User: Which surface does this nanobody cover on its target, an FHA domain-containing protein from a Deltaproteobacteria bacterium?

Target: MLDRTTVASGSSAGKVLVVRVVFERRGGQKVSGEWLYLLFGNQFLIGREEGCEIRIIDERISRKHCLIRLGEENASLTDLGSTNGTFRNGELVEDEIIIENRDKLNLGEAVVYKVRTCRRSGKLSSVRLHNGGEVYLLASNEILLGRFQESGDEVDLMIYDESVQPKHCRIEHFYNDNFIVALSPEAPLFVNGNPVKELGLKDGDLVELGGTAFRWKIISMT

Starting nanobody: QVQLVESGGRLVQTGGSLRLSCAASGDTFSTFVMGWFRQAPGKEREFVAAIRRFSGKTYYADSVAGRFTISRDNAKNTVALQMNSLKPEDTAIYYCAASRRSSPGNNWDYWGQGTQVTVSS

Predicted starting complex, target first:
């Protein structure tokens, strides 16, 4: 039973796929209207133009408005010559700046993102952009999922469910695949009802961890 | 910590076959993604093959697909690269690598010392 993938020369980075993580259960109870976007990559273009990793359809947003870059230590923000400007905490962004936890990023007075950074072992793990109930979770290669805790190790995607382990599972981006990976035998993980230790997620897969379930929905991006 | 030691590199003729082996010691081998890279004289190190730690899914560079096969034996803490239909372009130092996390670039966590493979005309 060999599962093989050929990786074309020069294509190891692949294009960023936007994934909508749609929650269907929490604490054993059905939920609806709760999702977030998960993007893996090192650079994320924000703008009105089709093909932006984060697309905002608003006339106040330039076609290529700004760029978020994830480095090993920090995330940065660069305005790309936008018509209406990019502001960090009310100050115009003229040069590349380092994004800080709890920054407010105002794009052309059309959208305001509240920033949350996640660090693990002193290194940047992910950046979340919050606009109301809409969340974009940006990471380079992986995210850690686990139960929310008031103190202790930080996770990239917090699950408010007591039946989930503090560090329950990881989603790992590897070439053109996204693997869900159980972190221990004490953290049971199911995909489409089958227990798994590691599995490449496909569009529409249902992932279950404790009393929480979410649907892996690939948003078709180019 | 894990230590990786490659073996099996030698001179072979074009069209020949060769099997490389990598022995791992230290941390739990079964939790690592394992891979092979190679570096030809005057060139940058390039990806050859990788194998996932639990699913066992394999990945191959376009230049070696269909000719090379990566495999692992968790009981013996080894990873192997079976190389068939060898070409002079396959001449390189072959490195075993391991990563605890998914890292498809050249920034894997642990590297062996390398084993020389030379393919003659």
């Amino acid at each position: 039973m060999l599962d093989r993938t050929t990786v074309a020369s020069g294509s190891s980075a692949g294009k960023v796929l936007v994934v909508r993580v749609v929650f269907e259960r929490r604490g054993g109870q059905k939920v609806s209207g709760e999702w977030l976007y998960l993007l893996f990559g090192n650079q994320f273009l924000i703008g009105r133009e089709e093909g932006c990793e984060i697309r905002i359809i608003d006339e106040r947003i330039s076609r290529k408005h700004c760029l978020i870059r994830l480095g090993e230590e920090n995330a940065s923000l660069t305005d790309l010559g936008s018509t209406n400007g990019t502001f960090r905490n009310g100050e115009l962004v003229e040069d590349e700046i380092i994004i800080e936890n709890r920054d407010k990023l105002n794009l052309g007075e059309a959208v305001v993102y509240k920033v949350r950074t996640c660090r693990r072992s002193g290194k940047l793990s992910s950046v979340r952009l919050h606009n109301g109930g809409e969340v974009y979770l940006l990471a380079s290669n992986e995210i850690l999922l686990g139960r929310f805790q008031e103190s202790g190790d930080e996770v990239d995607l917090m699950i408010y469910d007591e039946s989930v382990q503090p560090k329950h599972c990881r989603i790992e981006h590897f070439y053109n695949d996204n693997f869900i990976v159980a972190l221990s035998p004490e953290a049971p993980l199911f995909v489409n009802g089958n227990p798994v230790k590691e599995l490449g997620l496909k569009d529409g897969d249902l992932v279950e961890l404790g009393g929480t379930a979410f649907r892996w929905k690939i948003i078709s991006m180019t | 910590q894990v230590q990786l030691v490659e073996s099996g590199g030698r001179l072979v003729q074009t069209g020949g076959s060769l099997r490389l082996s990598c022995a791992a010691s230290g941390d739990t081998f079964s939790t690592f993604v394992m891979g092979w890279f190679r570096q030809a004289p005057g060139k940058e190190r390039e990806f050859v093959a990788a194998i996932r730690r639990f699913s066992g899914k394999t990945y191959y560079a376009d230049s070696v697909a269909g000719r090379f096969t990566i495999s692992r034996d968790n009981a013996k803490n080894t990873v192997a690269l079976q190389m068939n239909s060898l070409k002079p372009e396959d001449t390189a130092i072959y490195y075993c690598a391991a990563s605890r996390r998914s890292s498809p670039g050249n920034n894997w966590d642990y590297w062996g010392q390398g084993t020389q493979v030379t393919v003659s005309s």

Advisor: It covers the target's N-terminal stretch and a neighbouring patch, mostly strands, bearing aromatic and acidic side chains. All structures and binding effects here are computed, with none measured.

User: How do the binder mutations Arg52Met, Gly56Ser and Lys57Arg affect the favourability of binding?

Advisor: It is predicted to fall sharply. In the starting CDR2, Arg52 forms salt bridges with target Glu172 and Glu198, and Lys57 with target Asp177. The variant has no reliable pose, but losing the charge at 52 is a plausible cause.

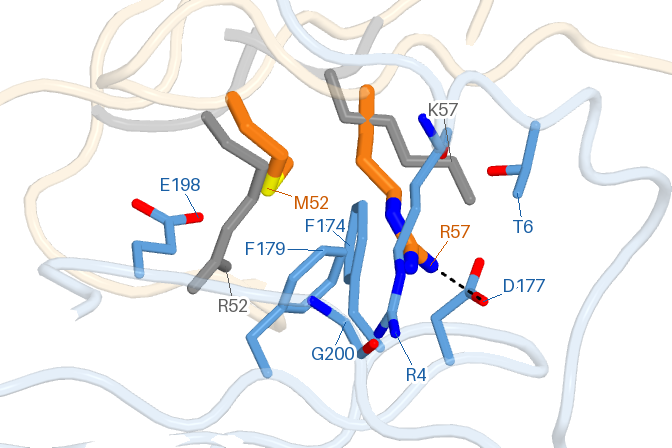
Lys57Arg and Arg52Met, with old side chains gray, new ones orange, and target residues including Phe174, Asp177 and Glu198 blue. In every panel, a dashed line is a polar contact in that particular model; the text follows the consensus of the predictions, so the two can differ.

User: Is Arg52Met with Ser102Ala and Pro104Ser harmful or helpful to the complex?

Advisor: Very harmful, by prediction. Met52 still lies against target Phe174 and Phe179 but cannot form arginine's salt bridges. In CDR3, Ala102 loses serine's hydrogen bond to the target's His173 backbone, and the pose shifts. Hydrophobic contact alone may be insufficient at 52.

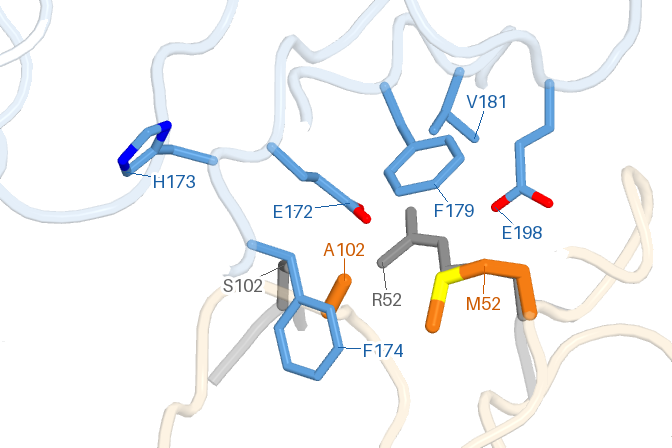
Arg52Met and Ser102Ala beside target Glu172, His173, Phe174 and Glu198.

User: Is binding gained or reduced with Gly56Ser, Lys57Arg and Ser103Pro?

Advisor: Gained, in the model, making this the current lead. Ser56 adds a hydrogen bond to target Glu198, although binder Ser55 loses its own. Arg57 keeps the bridge to target Asp177 and trades a hydrogen bond with target Thr5 for a bridge to target Asp3. Pro103 rests its nonpolar ring on target Phe174, which serine only grazed. Any of them could contribute.

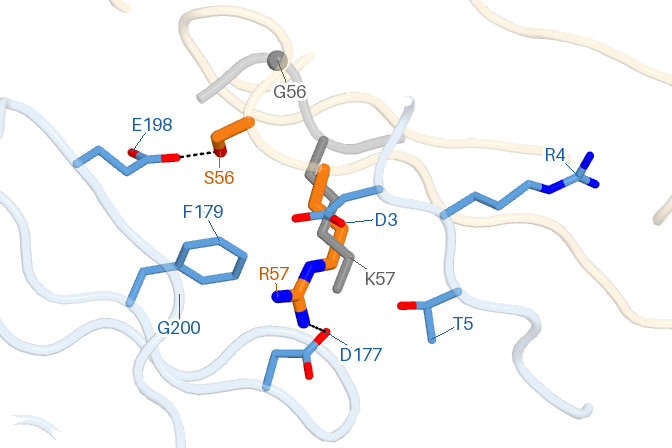
Lys57Arg and Gly56Ser beside target Asp3, Asp177 and Glu198.

User: Do Arg52Leu, Arg53Asp and Arg100Lys improve binding over the current lead?

Advisor: No, predicted binding declines steeply, leaving no dependable pose. The lead's Arg52 and Arg53 both pair with target Glu172 and Glu198, while Arg100 makes little contact. Removing one positive charge and reversing another probably suits these acids poorly.

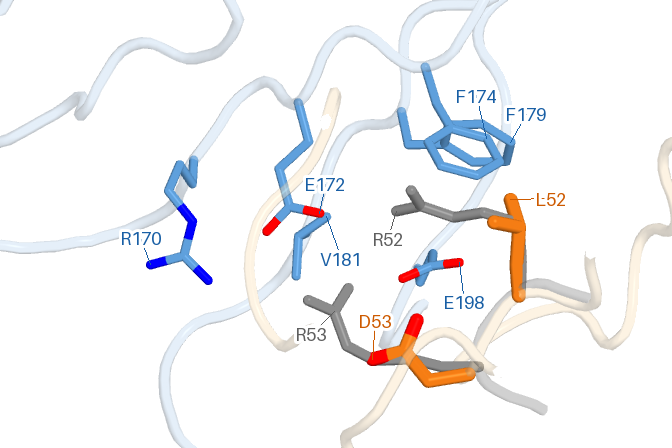
Arg52Leu and Arg53Asp, overlaid on the lead's pose, beside target Glu172 and Glu198.

User: Is Arg101Tyr with Ser102Asn an improvement or a regression?

Advisor: A large predicted regression. In the lead, Arg101 only brushes target Glu142, while Ser102 hydrogen-bonds to target Asn141 and Glu172. The variant cannot be placed confidently, so contacts do not reveal which mutation is responsible.

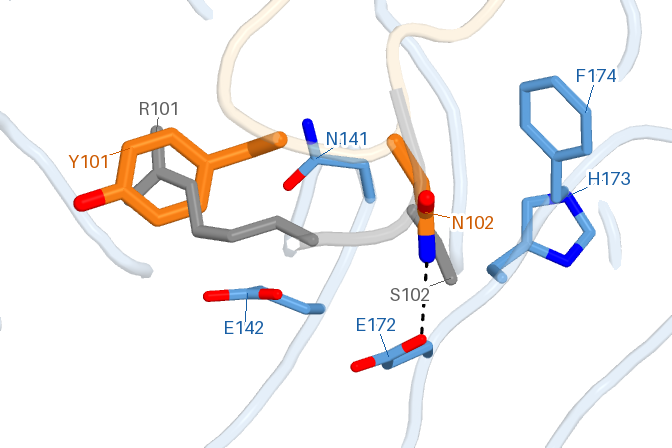
Ser102Asn and Arg101Tyr beside target Asn141, Glu142 and Glu172.

User: Would Arg53Ser and Gly105His make the nanobody bind any differently?

Advisor: Yes, more weakly, as modelled. Ser53 hydrogen-bonds to target Glu198 but gives up arginine's salt bridges there and to target Glu172. Position 105 has little contact either way, so the lost charge is the likelier cause.

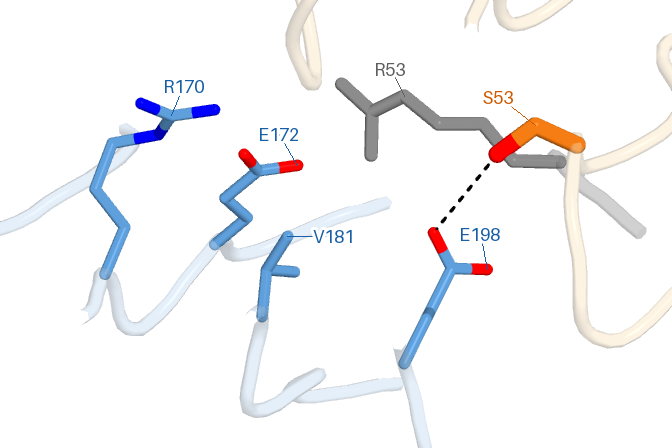
Arg53Ser beside target Arg170, Glu172 and Glu198.

User: What do Phe54Tyr and Pro104Leu do to the favourability of binding?

Advisor: It goes up in the prediction, and both join the current lead. Tyr54 keeps phenylalanine's contact with target Lys197 and also reaches target Glu198. Leu104 settles against target Asn141, which proline scarcely met. Both side chains may fill the interface better.

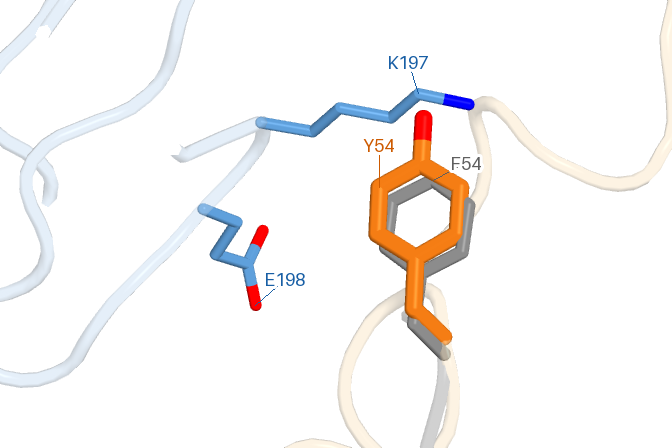
Phe54Tyr beside target Lys197 and Glu198.

User: Do Arg53His, Pro103Gly and Leu104Phe help or harm the complex?

Advisor: They are predicted to harm it greatly, and no clear pose emerges. Shorter, mostly neutral histidine is unlikely to preserve Arg53's salt bridges. Glycine removes the ring lying on target Phe174, and phenylalanine may fit target Asn141 less well than leucine.

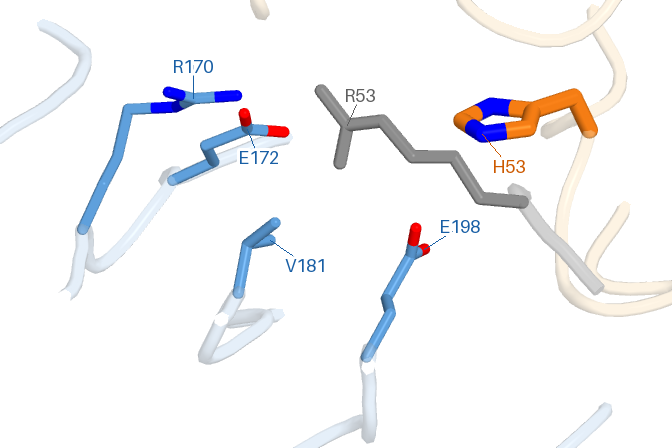
Arg53His beside target Arg170, Glu172 and Glu198.

User: With Arg52Ser, Arg53Tyr and Leu104His, is binding gained or reduced?

Advisor: Greatly reduced, by prediction, with the pose uncertain. Both arginines facing target Glu172 and Glu198 disappear, as does the leucine against target Asn141. This again suggests that the acidic patch needs positive partners.

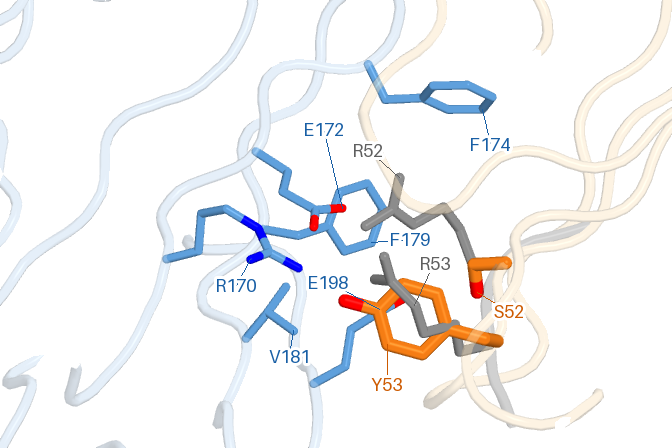
Arg53Tyr and Arg52Ser, overlaid on the lead's pose, beside target Glu172, Phe174 and Glu198.

User: Does the Val33Ile, Tyr59Gln and Arg101Met variant bind better than the current lead?

Advisor: No, computed binding declines heavily, without a trustworthy pose. The lead's Val33 touches target Phe174, and its Arg101 pairs with target Glu142. Tyr59 lies against target Phe174, Tyr175 and Phe179 and hydrogen-bonds to target Asp177. Glutamine probably cannot replace that broad ring, though all three mutations may matter.

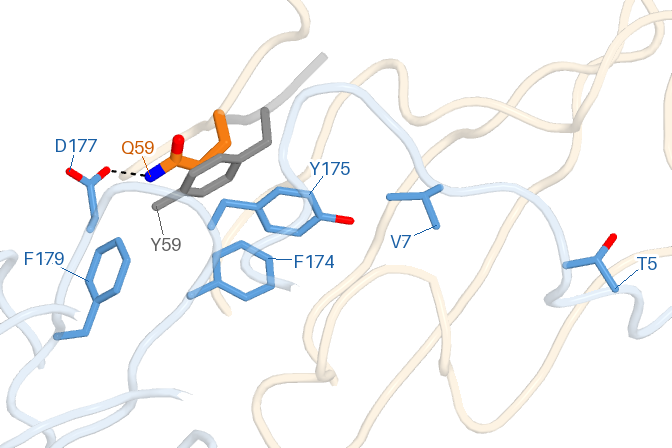
Tyr59Gln beside target Phe174, Tyr175, Asp177 and Phe179.

User: Are Phe32Tyr, Arg100Ser and Ser102Asn together an improvement or a regression?

Advisor: A predicted improvement, giving a new current lead. Asn102 keeps serine's hydrogen bond to the target's His173 backbone and adds one to the backbone of target Asn141. Position 32 has no stable contact either way, while Ser100 removes a positive charge near target Arg170, possibly easing repulsion. Asn102 is evidently tolerated here, which casts suspicion on Arg101Tyr in the earlier pairing.

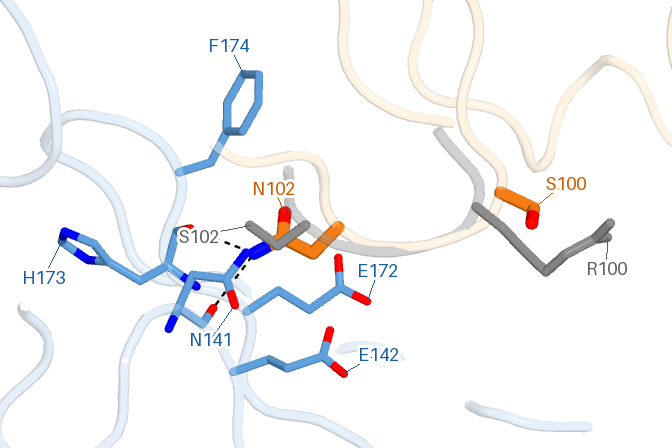
Ser102Asn and Arg100Ser beside target Asn141, Glu172 and His173.

User: Would Tyr54Ala and Tyr59Trp change how the nanobody binds?

Advisor: Yes, it is expected to bind far more weakly. Ala54 loses the contacts with target Lys197 and Glu198. Trp59 keeps tyrosine's aromatic neighbours and the hydrogen bond to target Asp177, but loses target Thr5. Either the missing ring or the enlarged one could be responsible.

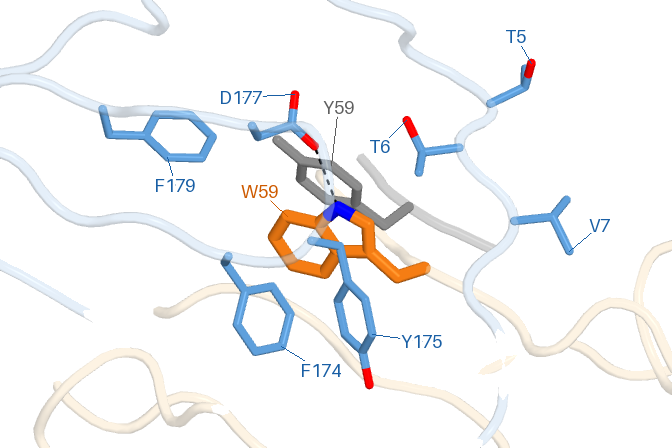
Tyr59Trp beside target Thr5, Phe174, Tyr175 and Asp177.

User: How does the favourability of binding respond to Ala50Ser, Ser56Gly and Pro103Phe?

Advisor: It drops markedly in the model. Ala50 and Pro103 both sit against target Phe174, whereas polar Ser50 loses contact and bulky Phe103 only skims it. Position 56 has little contact either way. Compact nonpolar groups seem to fit best around this ring.

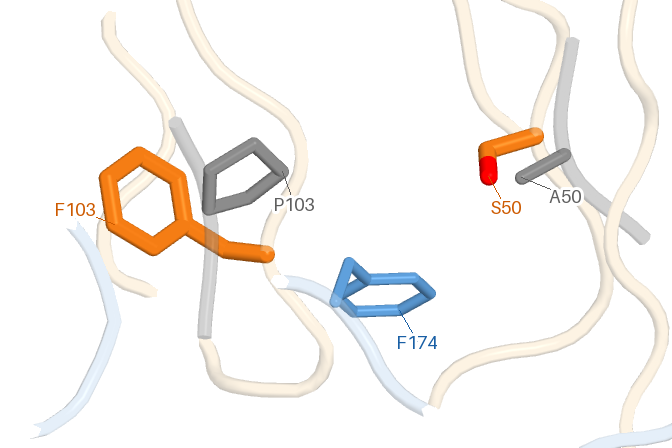
Pro103Phe and Ala50Ser beside target Phe174.

User: Is Thr58Ala with Tyr59Gly harmful or helpful?

Advisor: Strongly harmful, as predicted, with no settled pose. Alanine lacks the hydroxyl with which Thr58 can bond to the target's Asp3 backbone. Glycine removes Tyr59's whole side chain from the target's aromatic patch, probably the greater loss.

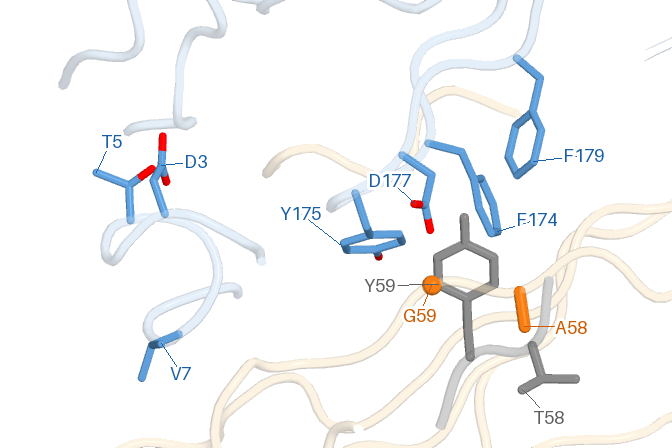
Tyr59Gly and Thr58Ala beside target Asp3, Phe174, Tyr175 and Asp177.

User: Is binding gained or reduced with Val33Thr, Tyr59Phe and Arg101Lys?

Advisor: Much reduced, in the prediction, and the pose moves. Thr33 still meets target Phe174. Phe59 retains the aromatic contacts but has no hydroxyl for target Asp177, and Lys101 loses the bridge to target Glu142 despite keeping its charge. Either polar loss could matter.

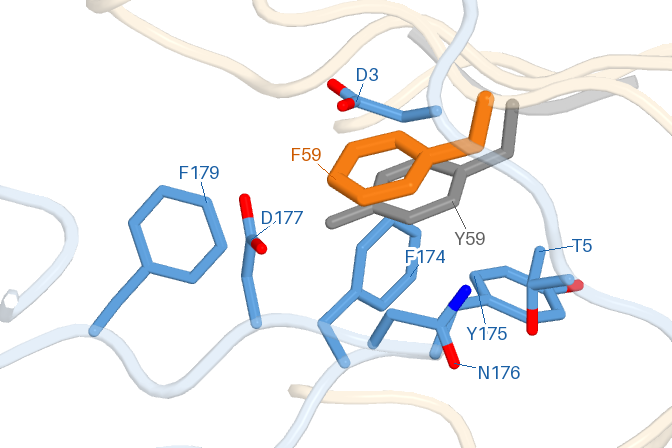
Tyr59Phe beside target Phe174, Tyr175, Asp177 and Phe179.

User: Which design is best overall?

Advisor: The lead carrying Phe32Tyr, Phe54Tyr, Gly56Ser, Lys57Arg, Arg100Ser, Ser102Asn, Ser103Pro and Pro104Leu. It is predicted to bind far better than the start, with a confidently modelled interface.

Final sequence: QVQLVESGGRLVQTGGSLRLSCAASGDTFSTYVMGWFRQAPGKEREFVAAIRRYSSRTYYADSVAGRFTISRDNAKNTVALQMNSLKPEDTAIYYCAASSRNPLGNNWDYWGQGTQVTVSS

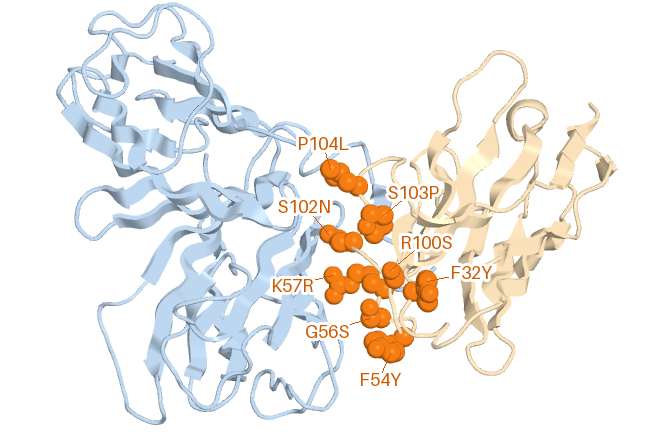
The final complex, with the target pale blue, the binder pale orange and side chains that differ from the start as orange spheres.

User: What does this target want from a binder?

Advisor: The predictions favour arginines at binder positions 52 and 53 for target Glu172 and Glu198, at 57 for target Asp177, and at 101 for target Glu142. Tyrosine at 59 supplies both a ring for the aromatic patch and a hydroxyl for target Asp177. Compact binder residues Val33, Ala50 and Pro103 join Trp108 around target Phe174. Binder Tyr54, Asn102 and Leu104 extend the contact, while framework Tyr60 pairs its backbone with the target's N-terminal strand.

The predictions argue against removing the positive charges at 52 and 53, replacing binder Tyr59 or Arg101, shrinking 54, or putting polarity at 50 and bulk at 103. Every variant combines mutations, so each individual preference remains an inference.